# Editing a helical minibinder against a bacterial cyclic nucleotide-binding domain

A glutamate stands out on this target, a bacterial cyclic nucleotide-binding domain-containing protein: its negative charge sits right beside a stretch of phenylalanines and leucines. The 91-residue starting binder lay across that surface with three helices. All structures and outcomes here were computed, and no affinity was measured.

Target sequence: MNSVEYSDGSMLFKKKEKASNFYVLKSGEVQLFDPDKNKTLAVLKPGASFGEQAILAGGVRSVSAKAIGNVVCIEISANALKQMLENSPGIIKSVFEALLLQLYMHNDLRGKGYPFNMS

Starting binder: SEEDVVEKIKELFALLEKSDDEKVKEYEEKIRSAFISALVEVNEDGDEDDFIEKLIEAFRKFVREMEEEAEDDEELKEIAKKLIELIKELQ

Modelled complex:
């Protein structure tokens, strides 16, 4: 889990890239957009997380992310998330297991196992 | 209980995911982000009580916003109700 900085206009990730981490926005703003449609989908403010769906669903970025102004994020890898959950109290672990199950049901039923099931 | 919290989360996201309402989809992202942000903040400088407190604070803000925006939007009203139920289970 690392603090990372981006200058105005820098790309944090691009549509179709393989996802290896996600972010929590600490300062600045991030534009989420679809470059194929020339369409901004959201402008994120501090406190927002983004990029986690591709990590949790095991896929590729569905949108691009670009810094608006100077941006500071916390960058979290899939392995870091797994370790945070393994070290978390029971309620936190239970909450995130529920969230991950929701993501697998939304994307389809191909993955029968939970990626963060530690059994 | 943890089981009651998990059940309420499943119910909430079942409603969020099936909706085609653009406002409901916006709140789905906000709610998911609140869970992720609370986890990250606790791992930096907090414990289980801090995690729960941060979630409740975010969810109460969302409920207030949804109630202001929910004029004639029954799906937003239902989501706000489910979020209130989740807040109760977290306390």
């Amino acid at each position: 889990m690392n603090s990372v900085e981006y200058s105005d206009g820098s790309m944090l990730f691009k549509k179709k890239e393989k996802a290896s981490n996600f972010y929590v926005l600490k300062s600045g703003e991030v534009q989420l957009f679809d470059p194929d449609k020339n369409k901004t989908l959201a402008v994120l403010k501090p406190g927002a997380s983004f990029g986690e769906q591709a990590i949790l669903a095991g896929g590729v970025r569905s949108v691009s992310a670009k810094a608006i102004g100077n941006v500071v994020c916390i960058e979290i890898s899939a392995n870091a998330l797994k370790q945070m959950l393994e070290n978390s109290p029971g309620i936190i672990k239970s909450v995130f297991e529920a969230l991950l199950l929701q993501l697998y049901m939304h994307n389809d039923l191909r993955g029968k196992g939970y990626p963060f099931n530690m059994s | 209980s943890e089981e009651d919290v998990v059940e309420k989360i499943k119910e909430l996201f079942a409603l969020l995911e099936k909706s085609d309402d653009e406002k409901v989809k916006e709140y789905e992202e906000k709610i998911r982000s609140a869970f992720i942000s609370a986890l990250v903040e606790v791992n930096e400088d907090g414990d289980e009580d801090d995690f729960i407190e941060k979630l409740i604070e975010a969810f109460r803000k969302f409920v207030r916003e949804m109630e202001e925006e929910a004029e004639d939007d029954e799906e937003l009203k239902e989501i706000a109700k489910k979020l209130i139920e989740l807040i109760k289970e977290l306390q």

Each design was made from, and compared with, the best so far, called the working design. Edited positions belong to the binder, and the residues they touch belong to the target.

## E2N

Glu2, on helix 1, packed against the target's Ile91 and hydrogen-bonded to its backbone and to Ser94. With E2N, predicted binding came out about equal, so the working design stayed. Asn2 kept only the packing, suggesting that those hydrogen bonds contributed little.

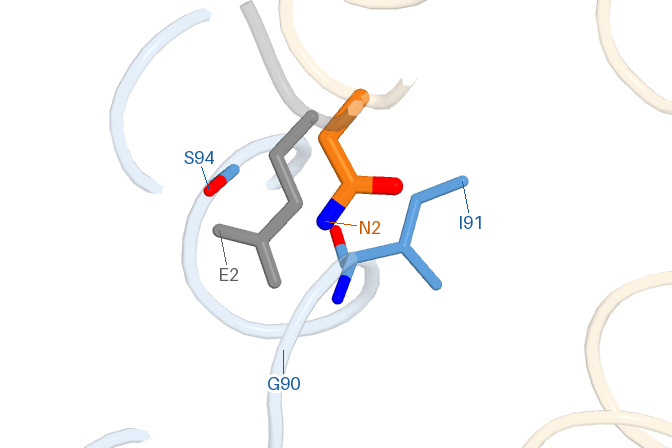
E2N near the target's Ile91 and Ser94, with the old side chain gray, the new one orange and target residues blue. The close-ups each come from a single predicted structure, whose polar contacts are dashed; only those that persist from model to model count as bonds in the text.

## I36F

Ile36, on helix 2, touched Phe22, Ser49 and Glu52. The edit was predicted to stabilize binding, and this became the working design. Phe36 traded Ser49 for Phe96, while the binder's Arg32 gained a salt bridge to Glu52. The larger ring probably filled the space between the target's two phenylalanines better.

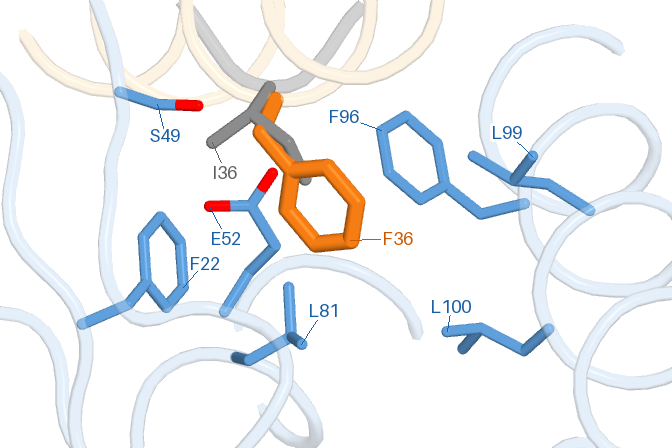
I36F among the target's Phe22, Glu52 and Phe96.

## S33N, N43S and E48D

On helix 2, Ser33 hydrogen-bonded to Ser49, and Asn43 touched Met1 and Met84. Glu48, on helix 3, lay against Pro89 and Ile91. This variant's predicted affinity came out behind, and it was dropped. Asn33 still bonded to Ser49, Ser43 lost Met1, and Asp48 added Ile92. These small shifts identified no clear culprit.

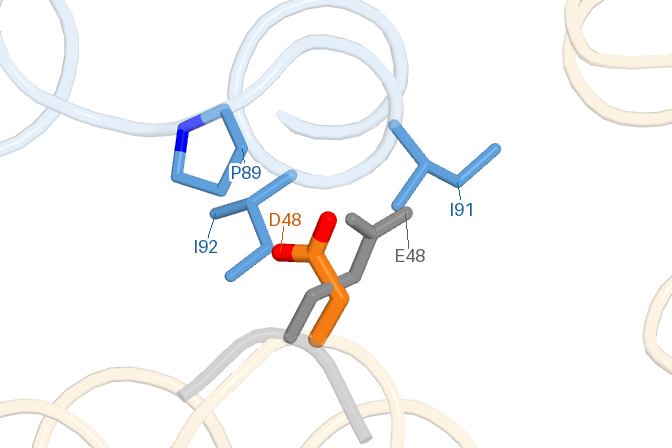
E48D beside the target's Pro89, Ile91 and Ile92.

## K10M, F36Q and E44I

Lys10 grazed Ala98, Phe36 sat between Phe22 and Phe96, and Glu44 touched Met1 and formed a salt bridge with Lys26. With these edits, modelled engagement was severely impaired, and no reliable binding position emerged. Putting a polar amide in a greasy pocket while removing a salt bridge could explain the rejection.

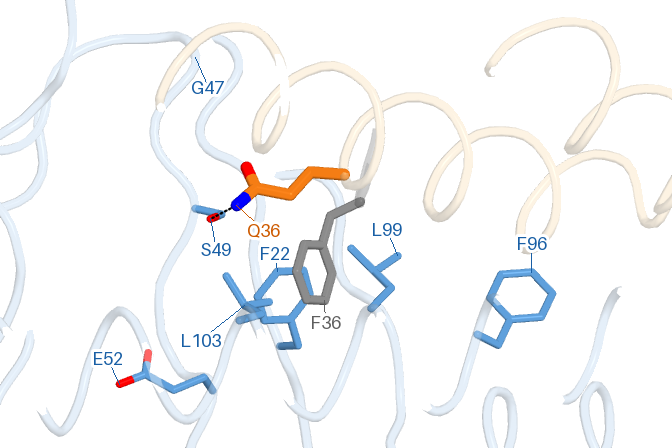
F36Q with the target's Phe22, Glu52 and Phe96.

## E17K, F36T and E48P

Glu17 rested on His106, Phe36 on Phe22, Glu52 and Phe96, and Glu48 on Pro89 and Ile91. Predicted binding came out weaker, so the working design held. Lys17 only brushed the target, Thr36 missed Phe96, and Pro48 lost Ile91. The salt bridge from the binder's Arg32 also disappeared. Thinner packing at several places probably added up.

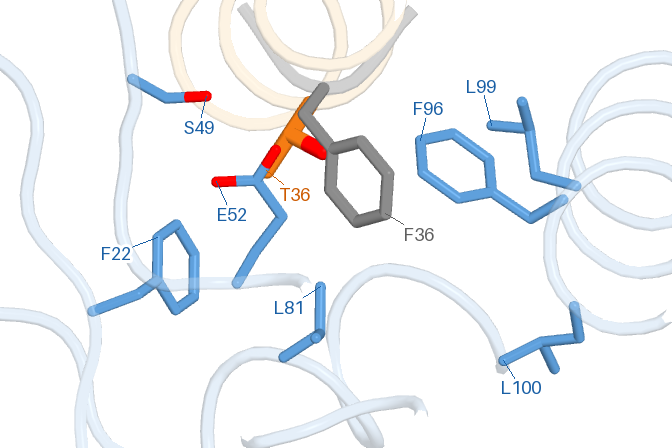
F36T facing the target's Phe22, Ser49, Glu52 and Phe96.

## I9F, F35W and F36M

Ile9 touched Val95, Phe35 covered Val95, Phe96 and Leu99, and Phe36 bridged Phe22 and Phe96. The computed verdict was strongly destabilizing, and the edits were discarded. Phe9 kept Val95, Trp35 swapped Leu99 for Ile92, and Met36 swapped Phe96 for Leu81. The binder's Leu39 also lost Phe96. Every replacement was hydrophobic, so shape was the likelier problem.

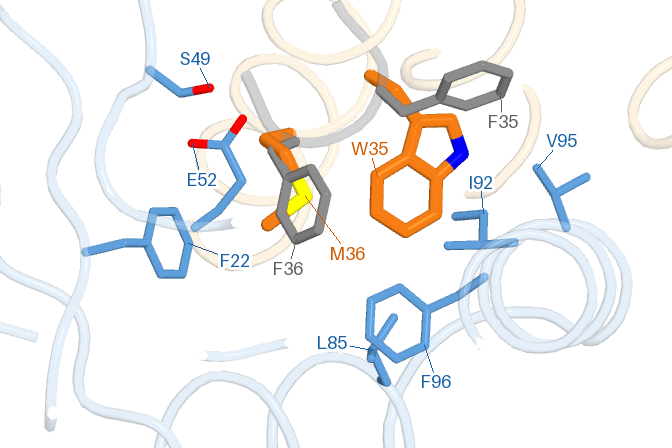
F35W and F36M around the target's Phe22, Ile92, Val95 and Phe96.

## K10N, R32Y and F35L

Lys10 skimmed Ala98, Arg32 paired with Glu52 and touched Leu103, and Phe35 lay over Val95, Phe96 and Leu99. Predicted affinity came out even, leaving the working design unchanged. Leu35 retained only Phe96, but Asn10 hydrogen-bonded to Gln102, and Tyr32 added Gln53 while giving up the salt bridge. Gains may have offset losses.

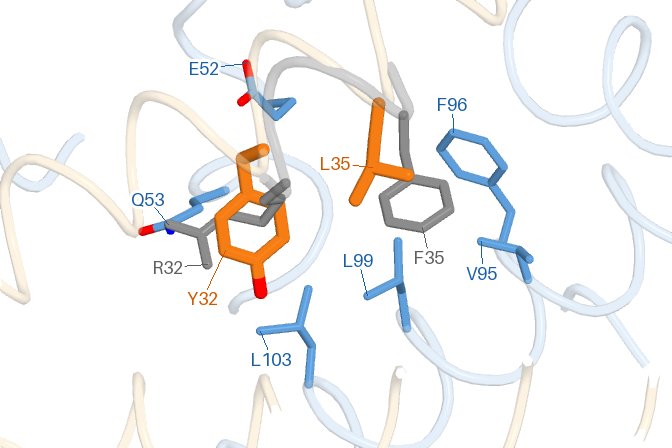
R32Y and F35L near the target's Glu52, Gln53, Phe96 and Leu103.

## E2S, R32K and F35P

Glu2 bonded to Ile91 and Ser94, Arg32 paired with Glu52, and Phe35 covered the patch around Phe96. Engagement was predicted to suffer badly, with no dependable placement of the binder, and nothing was kept. Proline was the natural suspect, since it removed an aromatic ring and tends to break helices, though it was not tested alone.

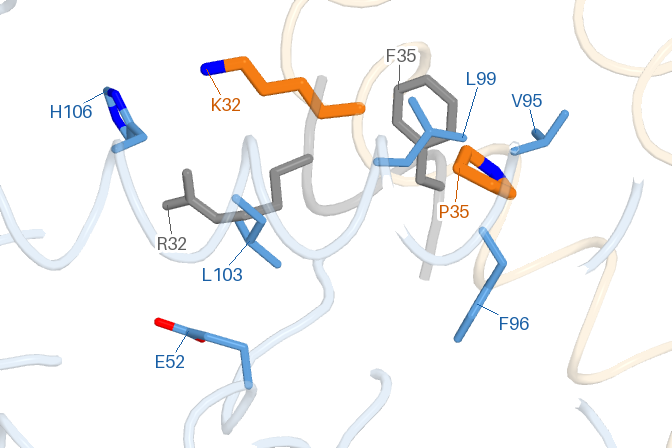
R32K and F35P with the target's Glu52, Val95, Phe96 and Leu99.

## A14M, F35V and I52W

Ala14 and the binder's Ile52 were barely in reach of Gln102 and Ile91, respectively, while Phe35 packed on Val95, Phe96 and Leu99. Modelled binding came out weaker, and the design was set aside. Met14 stayed marginal, Trp52 settled against Ile91, and Val35 held only Phe96. Leucine had shed the same contacts without a net penalty, so valine's poorer helix propensity or the accompanying edits may have mattered.

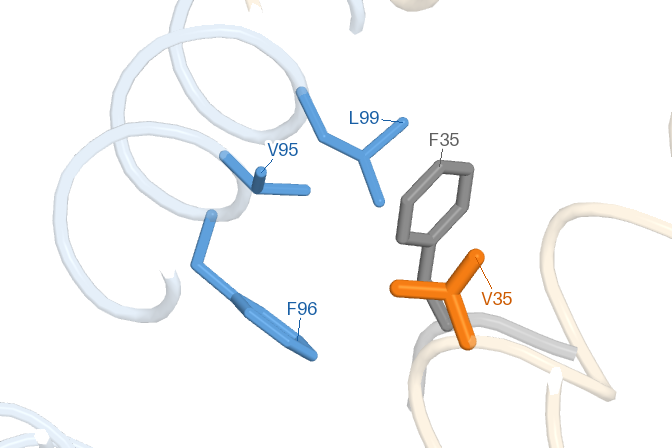
F35V opposite the target's Val95, Phe96 and Leu99.

## R32H

Arg32 touched Leu103 and formed the salt bridge with Glu52. The prediction was neutral for binding, so arginine stayed. His32 left Glu52, packed on Leu99 and Leu103, and hydrogen-bonded to Gln102. The salt bridge appeared to be replaceable.

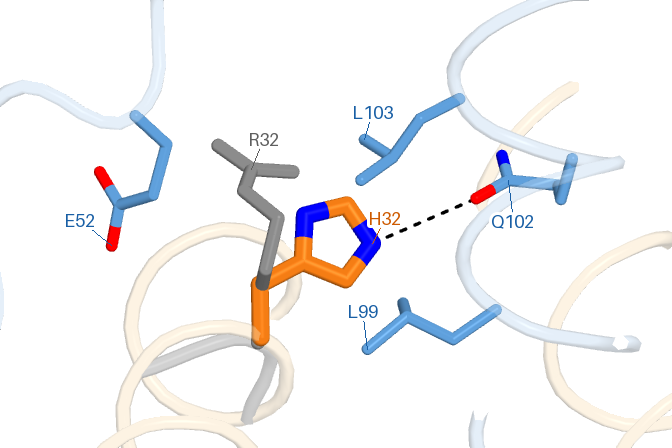
R32H amid the target's Glu52, Leu99, Gln102 and Leu103.

## E2M

Glu2 still hydrogen-bonded to Ser94 and the Ile91 backbone. The methionine variant's computed affinity came out level, and it was not adopted. Met2 packed on Gly90, Ile91 and Ser94 without those bonds, again suggesting a tolerant position.

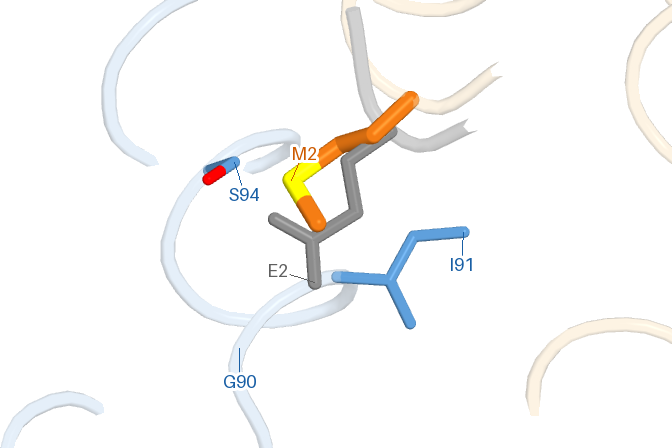
E2M next to the target's Gly90, Ile91 and Ser94.

## E2D, A14V and V40P

Glu2 contacted Ile91 and Ser94, Ala14 grazed Gln102, and Val40 nestled against Met1, Phe22, Val24, Ile74 and Ile76. Predicted engagement was impaired, so these edits went no further. Asp2 lost the hydrogen bonds, Val14 made no lasting contact, and Pro40 lost Phe22. Contacts shifted along helix 2, consistent with proline distorting it.

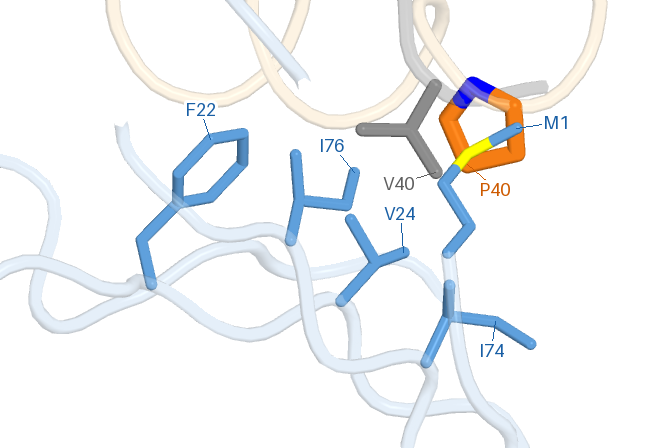
V40P against the target's Phe22, Val24, Ile74 and Ile76.

## K25M, E29N and E48D

Lys25 and Glu29, on helix 2, had no persistent target contacts, while Glu48 touched Pro89 and Ile91. Predicted binding came out stronger, making this the working design. Met25 and Asn29 stayed clear of the target, and Asp48 exchanged Ile91 for Ile92. The contacts did not readily explain the gain. Glu29 had been near the target's Glu52 in the starting design, so less charge repulsion was one possibility.

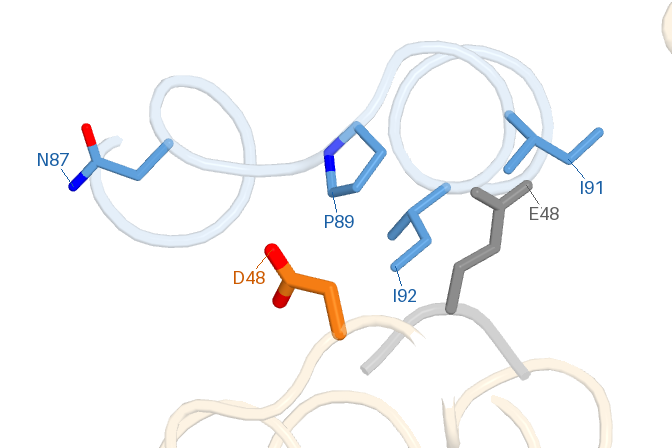
E48D alongside the target's Pro89, Ile91 and Ile92.

## S33N, F36K and F51G

Ser33 bonded to Ser49, Phe36 now reached Leu99 and Leu103 as well as Phe22 and Phe96, and Phe51, on helix 3, covered Ile92, Val95 and Phe96. The set was predicted to be highly destabilizing, gave no trustworthy complex and was rejected. Losing both rings and introducing a charge probably undermined the hydrophobic center.

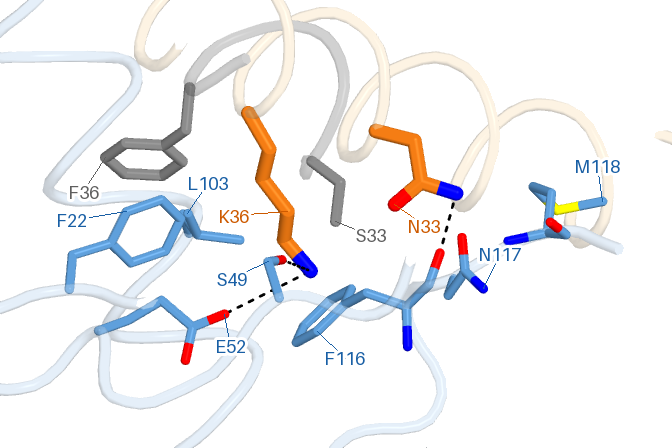
F36K and S33N with the target's Phe22, Ser49 and Glu52.

## F13Y, F36G and E41D

Phe13 lay on Leu99 and Gln102, Phe36 filled its pocket, and Glu41 just brushed Lys26. Predicted affinity fell far behind, with no convincing docked arrangement, and the working design stood. Glycine was the most drastic edit, likely emptying the pocket and loosening helix 2.

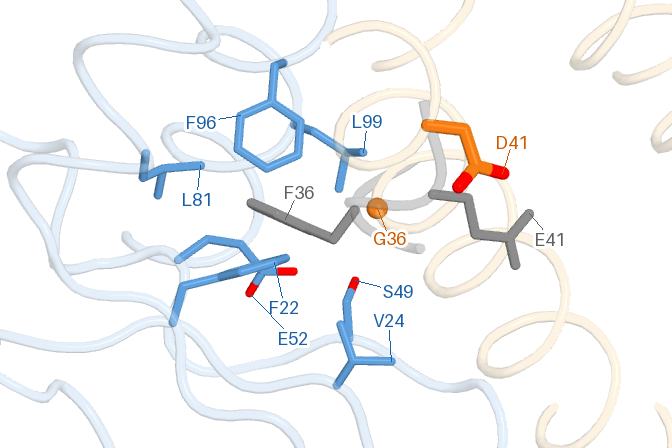
F36G and E41D with the target's Phe22, Val24 and Phe96.

## E2N, E28F and R32K

Glu2 bonded to Ile91 and Ser94, Glu28 on helix 2 had no stable partner, and Arg32 met Glu52 and Leu103. Modelled engagement was enhanced, and all three edits entered the working design. Asn2 packed on Ile91, and Phe28 reached Leu103 and His106. Lys32 kept arginine's contacts and added a hydrogen bond to the Ser49 backbone. E2N alone had been neutral earlier, so the new ring, the lysine or both probably helped.

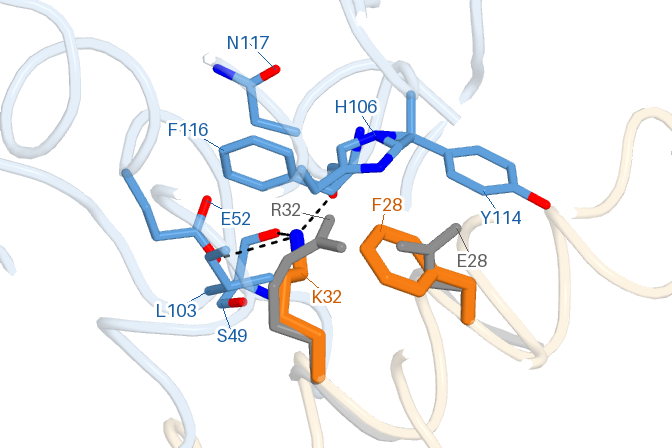
R32K and E28F near the target's Ser49, Glu52, Leu103 and His106.

## S33N

Ser33 packed on Ala48 and hydrogen-bonded to Ser49, including its backbone. With asparagine, predicted binding came out weaker, so serine stayed. Asn33 kept the same contacts, leaving the loss unexplained by them. The larger side chain may have fitted less comfortably against the target's strand, and this edit had also appeared in two earlier unfavorable designs.

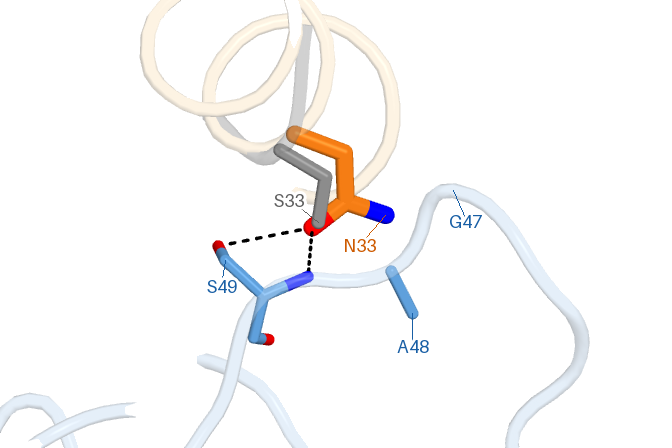
S33N beside the target's Gly47, Ala48 and Ser49.

## K18S

Lys18, on helix 1, had no consistent contact with the target. The computed verdict was neutral, and lysine was retained. Ser18 also found no partner, as might be expected outside the interface.

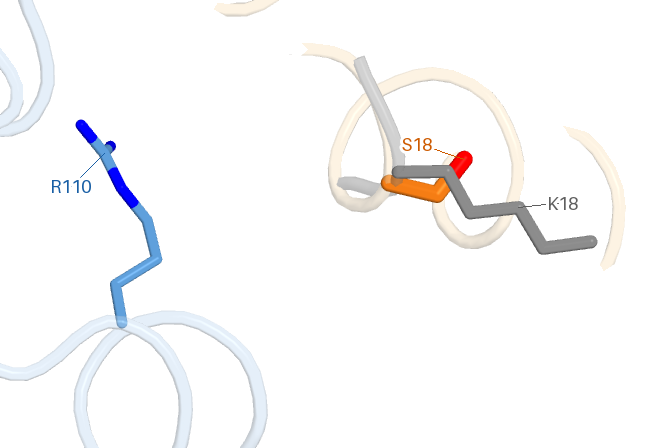
K18S with the target's Arg110.

## The final design

The best design came from the E2N, E28F and R32K step and also carried I36F, K25M, E29N and E48D. Its modelled interface was confident, and its predicted binding was far better than the starting binder's.

Final binder: SNEDVVEKIKELFALLEKSDDEKVMEYFNKIKSAFFSALVEVNEDGDDDDFIEKLIEAFRKFVREMEEEAEDDEELKEIAKKLIELIKELQ

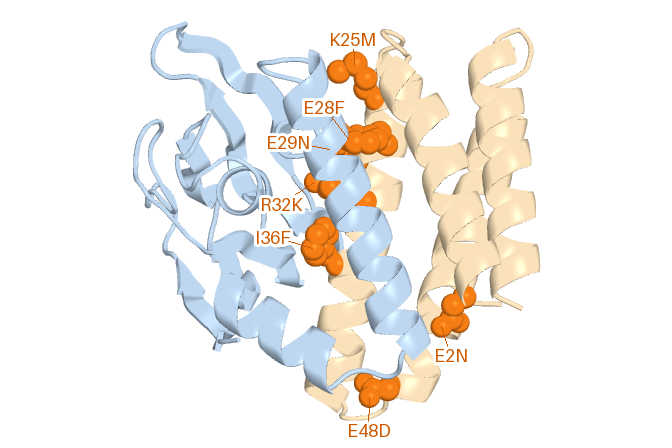
The final complex, with the target pale blue, the binder pale orange and side chains that differ from the start as orange spheres.

## What this target wants

The predictions favored a hydrophobic center built around the target's Phe96. The clearest preference was for phenylalanine at binder position 36, which improved on isoleucine by itself. Every design replacing it did worse, although each carried other edits. The binder's Phe35, Leu39 and Phe51 completed that center, with Val40 against the target's strands and Ile9 and Phe13 along Val95 to Gln102.

At the edges, the models preferred serine over asparagine at binder position 33, facing the target's Ser49. Lys32 by the target's Glu52 and Phe28 by Leu103 and His106 were favored as part of one set, though position 32 also accepted histidine. Binder positions 2 and 18 tolerated change.

The predictions argued against small, polar or charged residues at position 36, prolines within helix 2, and assuming that any hydrophobic side chain would do in the center.